The starting design is a 117-residue nanobody modelled against the toxin Doc from Actinomycetes, sitting across a patch of helices and an acidic loop. Nothing here was made or tested in a laboratory, so every structure and outcome is a prediction.

Target sequence: MHYLTLPQLLNLAERLGAAEVRDYGLLDSALARPQSSVFGQDAYPDVWQKAAALMESLARNHALVDGNKRLSWYATWVFLHLNGHPLDADFDVDEAEAFVLDVCQGALDVPKIAAQLPRFAR

Starting binder: EVQLVESGGGLVQPGGSLRLSCVGSGRVIDFATMGWYRQAPGQEPEFLARIDPLGSTNYADSVKGRFTISRDLAKSTVYLQMDYLKPEDTAVYYCNARLSRGGREAWGQGTQVTVSS

Predicted complex (target, then binder):
Amino acid sequence: MHYLTLPQLLNLAERLGAAEVRDYGLLDSALARPQSSVFGQDAYPDVWQKAAALMESLARNHALVDGNKRLSWYATWVFLHLNGHPLDADFDVDEAEAFVLDVCQGALDVPKIAAQLPRFAR
Amino acid sequence: EVQLVESGGGLVQPGGSLRLSCVGSGRVIDFATMGWYRQAPGQEPEFLARIDPLGSTNYADSVKGRFTISRDLAKSTVYLQMDYLKPEDTAVYYCNARLSRGGREAWGQGTQVTVSS
């Protein structure tokens, strides 16, 4: 399992025009979440739940001044790509936008995010 | 439905500059490759420039070095800076969003650019 580092996330944020960070601790917290354990067991046992936990945290914790939505989408797919699930180059833009908006608004919990992410994979 | 609205066209003298703007609905600019095309009367449409969601750009050889595509993601806006304009740049300029690689696209209404003395 390959996890994103803070330098990687910050580089991505910069490329997305979203480099103004309000709270670095919230970025660290989002990056740590996929590796969380509960009673000595992995809290997110599969790659899709790990990706969903990352996405939810980035989309909702407001670590950036602007661009949290963009970062949540692309950081999630960088993570998935590192773990063998690249984003489909032909993904539907309207479906992706609607999905990301639902995540940002709290309409989807981690299990529901995880169930939907494979729809965008190659 | 994705909607794109161009502005900034007008009459300019040869050698002059213009900046075109394209405002996209929702957050289409976050997910879609955005581009600029132009069409002069009696001519086929011509690709000019595109910018992908990660900021990578491509230009047609005919405008490379004179035109610059850019964006302001906070304003959901894509720009085309056009410098050293020539009479042959006279055309209607269109903003475009590629919504899937299978060919689904959105287009703006176009904005007229006229380069004349």

Numbering runs sequentially along each chain, not by an antibody scheme. In the binder's CDR1, F31 lies against the target's W73, F91, V93, A96, E97 and V100, while binder R27 and D30 sit near target R70. CDR2 touches the target's L16 and Y74, and CDR3 follows the target from D90 to D94.

## Step 1: R104D

What does reversing a charge in CDR3 do?

Result: R104D ranks lower than the start. Binder R104 forms salt bridges with the target's D92 and D94, whereas the variant has no reliable pose. An aspartate would put a third negative charge beside those two, probably turning attraction into repulsion.

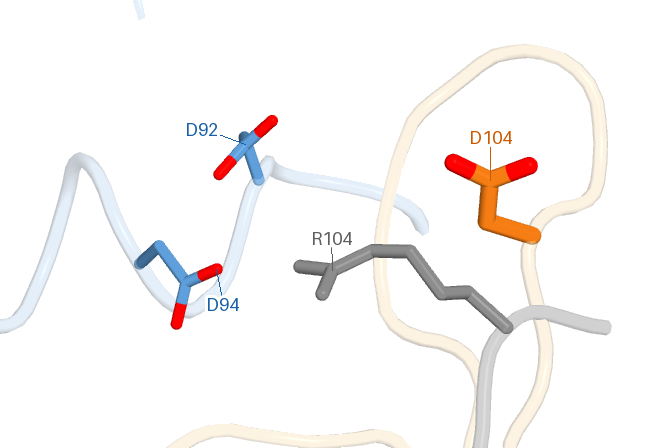
R104D beside target D92 and D94, with the old side chain gray, the new one orange and target residues blue. In every panel, a dashed line is a polar contact in that particular model; the text counts only contacts that most of the models share.

## Step 2: R104N

How does a neutral, polar side chain fare at the same position?

Result: Computed binding goes down, and the binder's placement is uncertain. Asparagine can hydrogen-bond but is short and uncharged, which suggests that polarity alone cannot replace arginine's salt bridges to the target's aspartates.

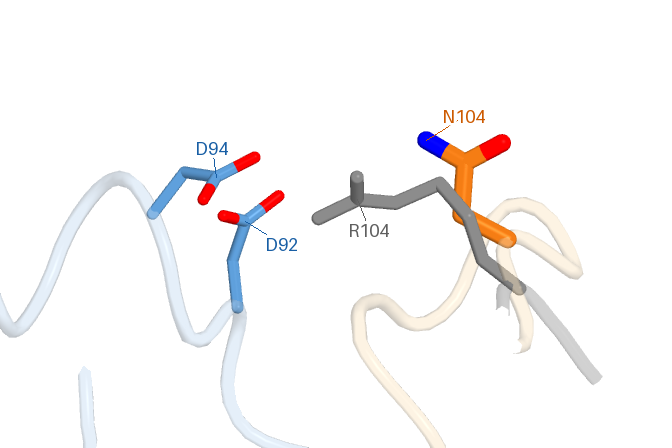
R104N with target D92 and D94.

## Step 3: R27I

What happens when an arginine in CDR1 becomes isoleucine?

Result: R27I is computed to be unfavorable. Binder R27 rests against target E97 and hydrogen-bonds to it through the backbone, but also lies near the like-charged target R70. Isoleucine removes that repulsion, yet no dependable pose emerges. A short, branched hydrocarbon may be a poor neighbor for E97.

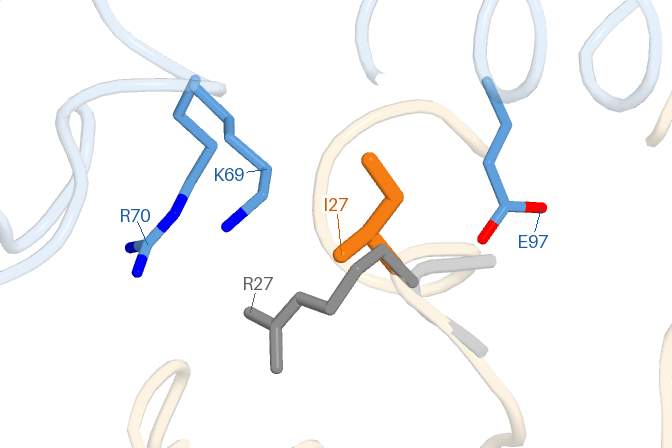
R27I near target K69, R70 and E97.

## Step 4: F31Y/R104L

What comes of adding a hydroxyl in CDR1 while placing leucine in CDR3?

Result: The pair gives a predicted loss. Binder F31 normally occupies the largely hydrophobic patch around target W73 and F91, but the variant cannot be placed with confidence. Leucine gives up the salt bridges to target D92 and D94, which could suffice to explain the loss; tyrosine's own effect is not isolated.

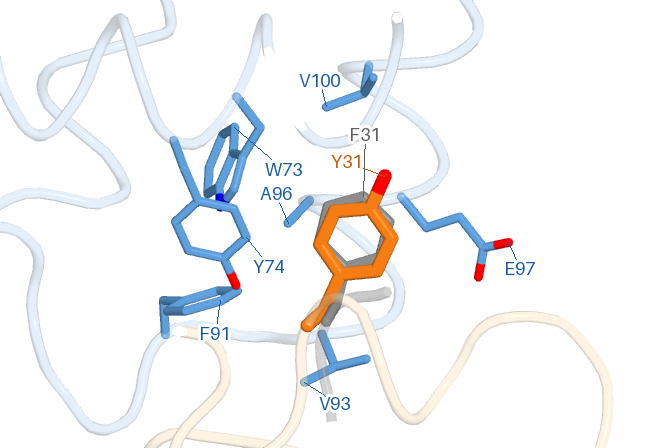
F31Y among target W73, Y74, F91, V93, A96, E97 and V100.

## Step 5: R104I

How does a hydrophobic side chain at binder position 104 do on its own?

Result: R104I ranks lower, with no settled pose. Isoleucine offers neither charge nor hydrogen bonds to target D92 and D94, so the lost salt bridges are again the likely cause.

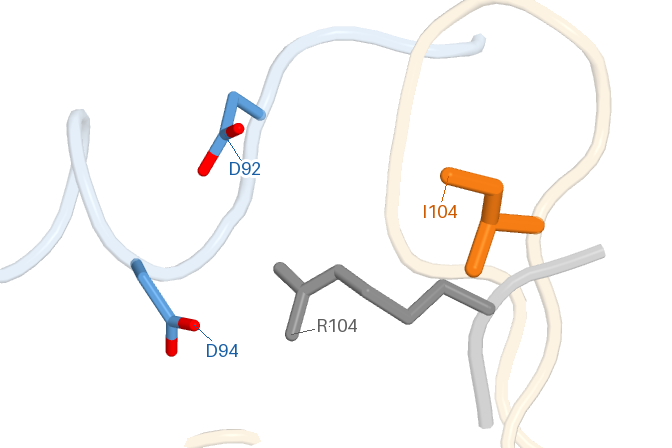
R104I facing target D92 and D94.

## Step 6: R101S

What if another CDR3 arginine becomes serine?

Result: Computed binding is essentially unchanged. Binder R101 leans on target D90 without a salt bridge; serine keeps that contact and adds a backbone-to-backbone hydrogen bond. The long, charged side chain seems dispensable in this pose. The start remains the best design so far.

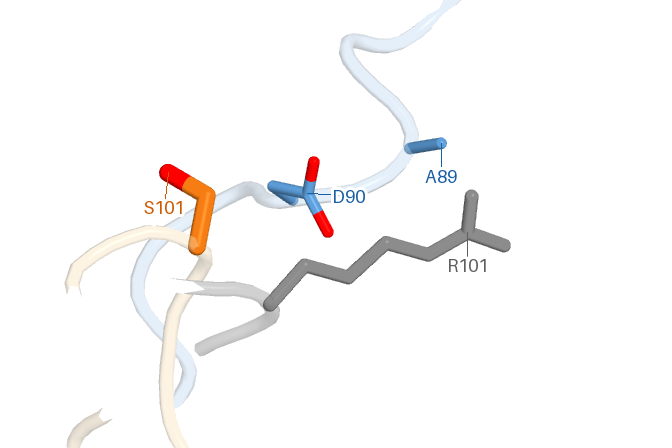
R101S alongside target A89 and D90.

## Step 7: F31L

What is the effect of trading the CDR1 phenylalanine for leucine?

Result: F31L brings a predicted loss. The binder's ring spreads over the target's W73, F91 and neighboring small hydrophobic residues, while leucine yields no trustworthy pose. Though also hydrophobic, it probably lacks the breadth and flat face that suit this patch.

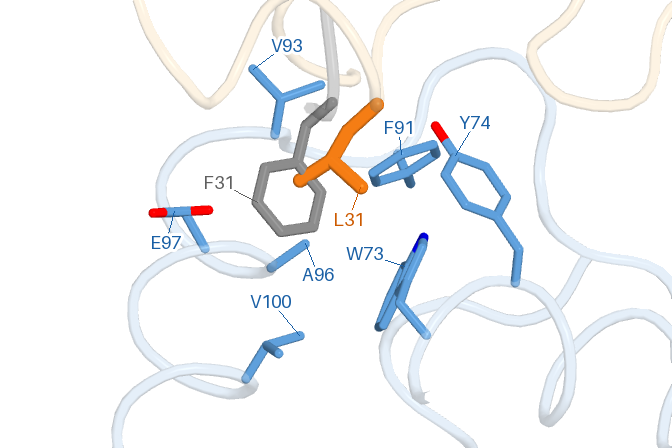
F31L with target W73, F91, V93 and their neighbors.

## Step 8: L54V/R104H

How do valine in CDR2 and histidine in CDR3 fare together?

Result: Computed binding goes down sharply, and the pose is unresolved. Valine has less reach than binder L54, which touches target L16 and Y74. Histidine, short and mostly neutral, is unlikely to reproduce the salt bridges to target D92 and D94. Either or both could be responsible.

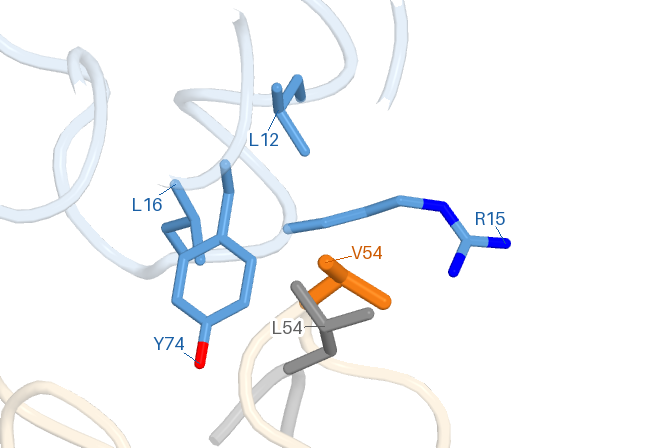
L54V near target L12, R15, L16 and Y74.

## Step 9: D30Q

What does an amide do in place of the CDR1 aspartate?

Result: D30Q is computed to be unfavorable. Binder D30 forms a salt bridge with target R70 and a backbone hydrogen bond to target Y74. The variant has no reliable placement, plausibly because glutamine is longer and lacks the charge that complements R70.

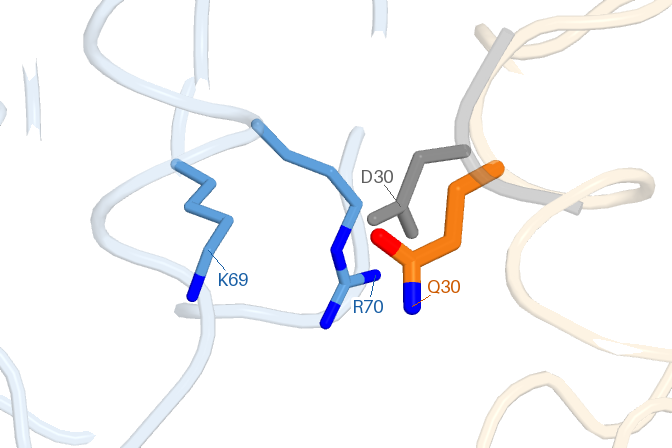
D30Q beside target K69 and R70.

## Step 10: R27Y/F31Y

What happens with two tyrosines in CDR1?

Result: R27Y/F31Y ranks far higher and becomes the best design so far. Binder Y27 lies against target V93, D94 and E97 and hydrogen-bonds to D94, and the like-charge pairing with target R70 is gone. Binder Y31 keeps phenylalanine's contacts and adds a hydrogen bond to target E97. Tyrosine plausibly suits both spots because hydrophobic surface meets acidic side chains there.

The pose also shifts. Binder T33 and P53 engage target A89, and P53 swaps packing against target Y74 for a backbone hydrogen bond. Binder D30 loses its salt bridge, and binder A32 leaves target V93. Neither substitution can be credited alone.

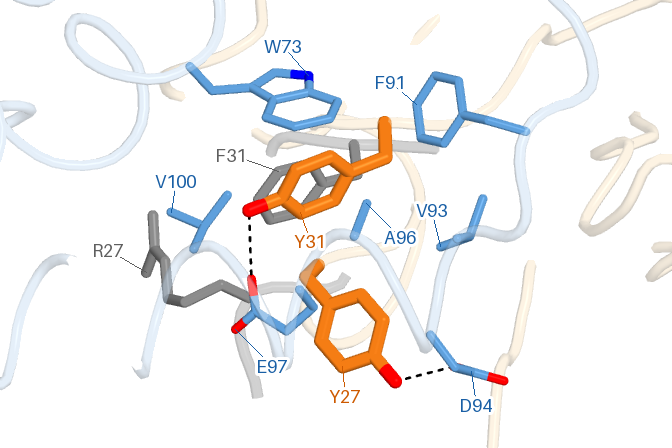
R27Y/F31Y with target W73, F91, V93, D94, A96, E97 and V100.

## Step 11: Y31T

With both tyrosines carried forward, how does threonine do at binder position 31?

Result: The predicted loss is large, and no convincing pose remains. Threonine has a hydroxyl too, but is probably too short to cover the target's W73 and F91 while reaching its E97.

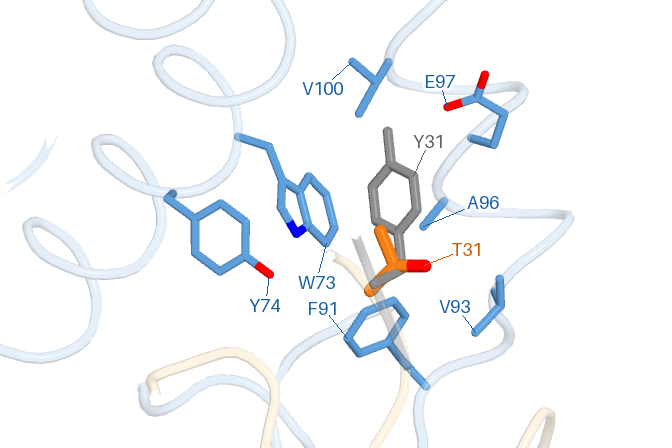
Y31T, laid onto the earlier design's pose, among target W73, F91, V93 and E97.

## Step 12: Y27W

What does a larger ring do at binder position 27?

Result: Y27W is computed to be strongly unfavorable. Tryptophan lies against target K69, E97 and V100, with a backbone hydrogen bond to E97, giving up tyrosine's contacts with target V93 and D94. Binder Y31 and T33 also lose their hydrogen bonds. The bulkier ring appears to settle elsewhere and disturb the rest of CDR1.

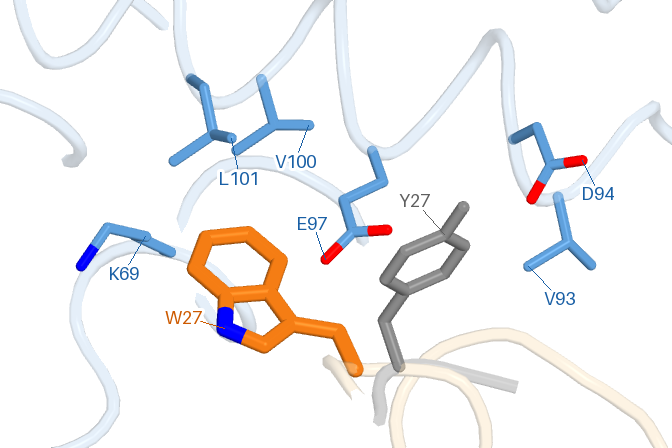
Y27W with target K69, V93, D94, E97 and V100.

## Step 13: R98Y/S100R

What follows when CDR3 loses one arginine and acquires another?

Result: R98Y/S100R ranks lower than the best design so far. Binder R98 has a salt bridge with target D90, whereas tyrosine makes no lasting contact. Binder S100 rests on target D92, whereas arginine only grazes target D90 and F91. The new charge apparently fails to replace the old, though the two effects cannot be separated.

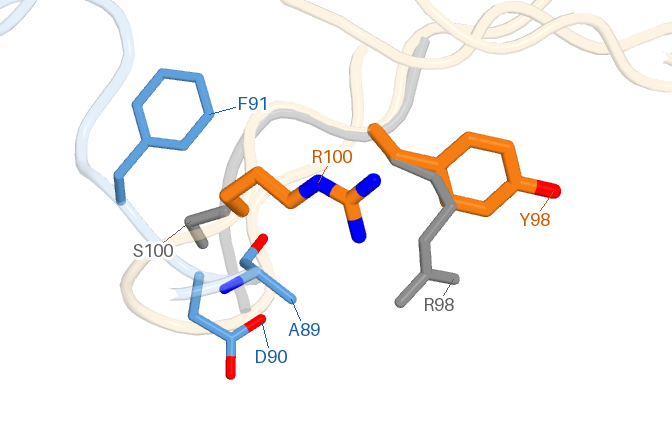
R98Y/S100R near target A89, D90 and F91, with the old binder laid onto the new pose.

## Step 14: Y31W

How does tryptophan fare at binder position 31?

Result: Computed binding drops steeply. Tryptophan touches the same target residues as tyrosine and still hydrogen-bonds to target E97; only binder P53's backbone hydrogen bond to target Y74 disappears. The contacts do not explain so large a loss, though the bigger ring may fit less comfortably.

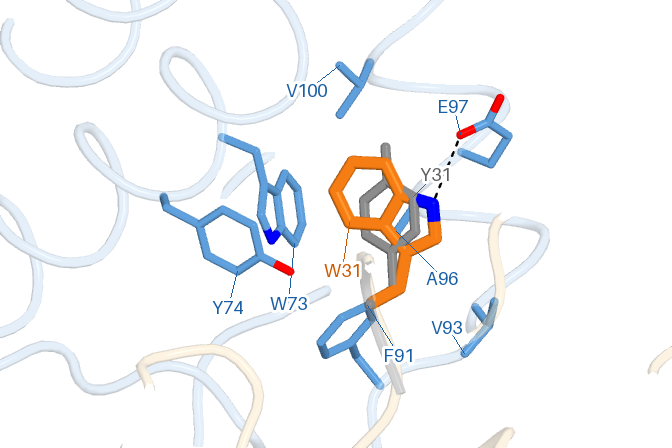
Y31W among target W73, F91, V93, E97 and V100.

## Step 15: L99D

What if the CDR3 leucine becomes an acid?

Result: L99D ranks far lower. Binder L99 packs against target V93, and their backbones share a hydrogen bond. Aspartate hardly reaches V93, that bond is lost, and the pose shifts. A negative charge probably suits neither the valine nor the target aspartates flanking it.

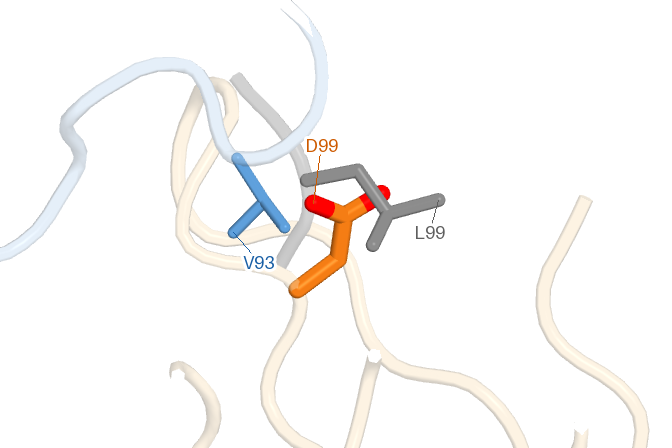
L99D next to target V93.

## Step 16: R104F

What does an aromatic ring do at binder position 104?

Result: R104F produces a large predicted loss. The salt bridges to target D92 and D94 vanish, and phenylalanine finds no stable contact. Every replacement tried here gives up a full positive charge, which points to that charge as the useful feature.

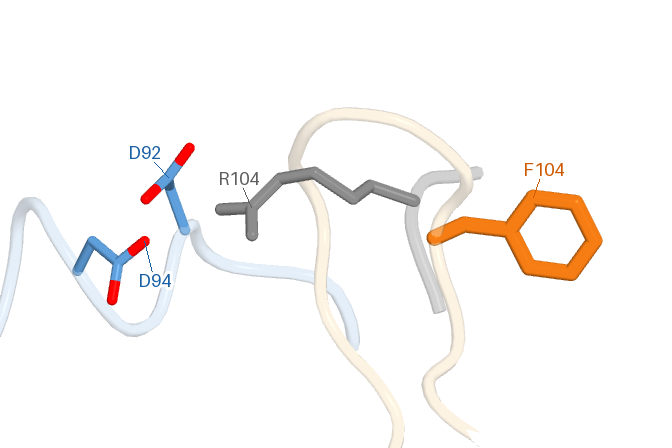
R104F with target D92 and D94.

## Step 17: T33S

What is the effect of removing one methyl group in CDR1?

Result: T33S is computed to be favorable and is carried forward. Binder T33 hydrogen-bonds to the backbone of target A89, which serine only brushes. Meanwhile, binder D30 regains its salt bridge with target R70, and binder framework residue L73 packs against that arginine. The smaller side chain may let the binder settle toward R70.

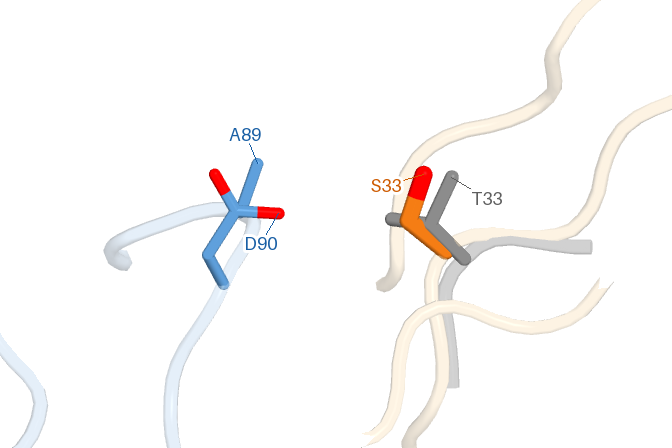
T33S beside target A89 and D90.

## Step 18: S100D

How does aspartate fare at binder position 100?

Result: Computed binding goes up, and S100D is kept. Like serine, the aspartate rests against target D92, but it now brings like charges together, and binder R104 loses its salt bridge to D92 while keeping the one to target D94. These contacts do not account for the gain.

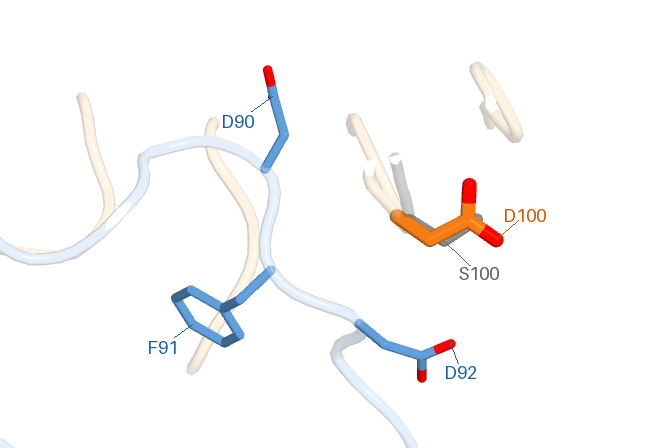
S100D with target D90, F91 and D92.

## The design and its target

The best design overall carries R27Y/F31Y/T33S/S100D. It ranks far higher than the start, and its interface is predicted with confidence.

Final binder: EVQLVESGGGLVQPGGSLRLSCVGSGYVIDYASMGWYRQAPGQEPEFLARIDPLGSTNYADSVKGRFTISRDLAKSTVYLQMDYLKPEDTAVYYCNARLDRGGREAWGQGTQVTVSS

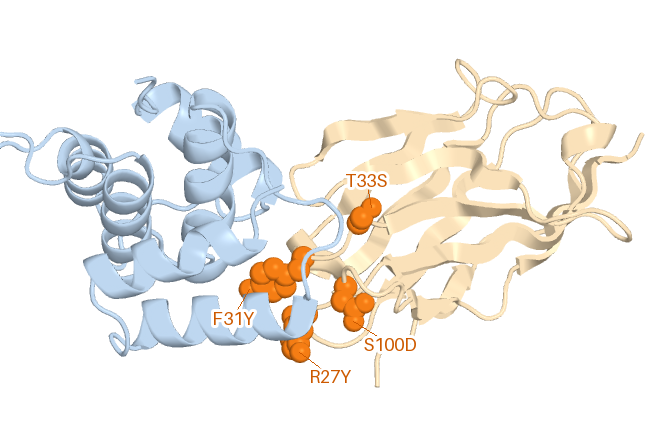
The whole final complex, with the target pale blue, the binder pale orange and side chains that differ from the start as orange spheres.

The predictions favor a pair of tyrosines in CDR1: binder Y31 covering the target's W73, F91 and V93 patch and hydrogen-bonding to its E97, and binder Y27 reaching target D94. Tryptophan is disfavored at both, as are the smaller nonaromatic residues tried. Binder L99 supplies hydrophobic and backbone contact with target V93, where an acid fares badly. In CDR2, binder P53 and L54 add packing around target L87, though neither is tested alone.

Around this core, the predictions favor arginine at binder 104 for target D94, aspartate at binder 30 for target R70 and, less certainly, arginine at binder 98 for target D90. Binder R101 finally pairs with target D88, although serine does about as well in the starting design. Serine is preferred to threonine at binder 33, and aspartate at binder 100 is an unexplained exception to charge matching. The changes to avoid are those that resize the two rings, put an acid against target V93 or remove the positive charge at binder 104.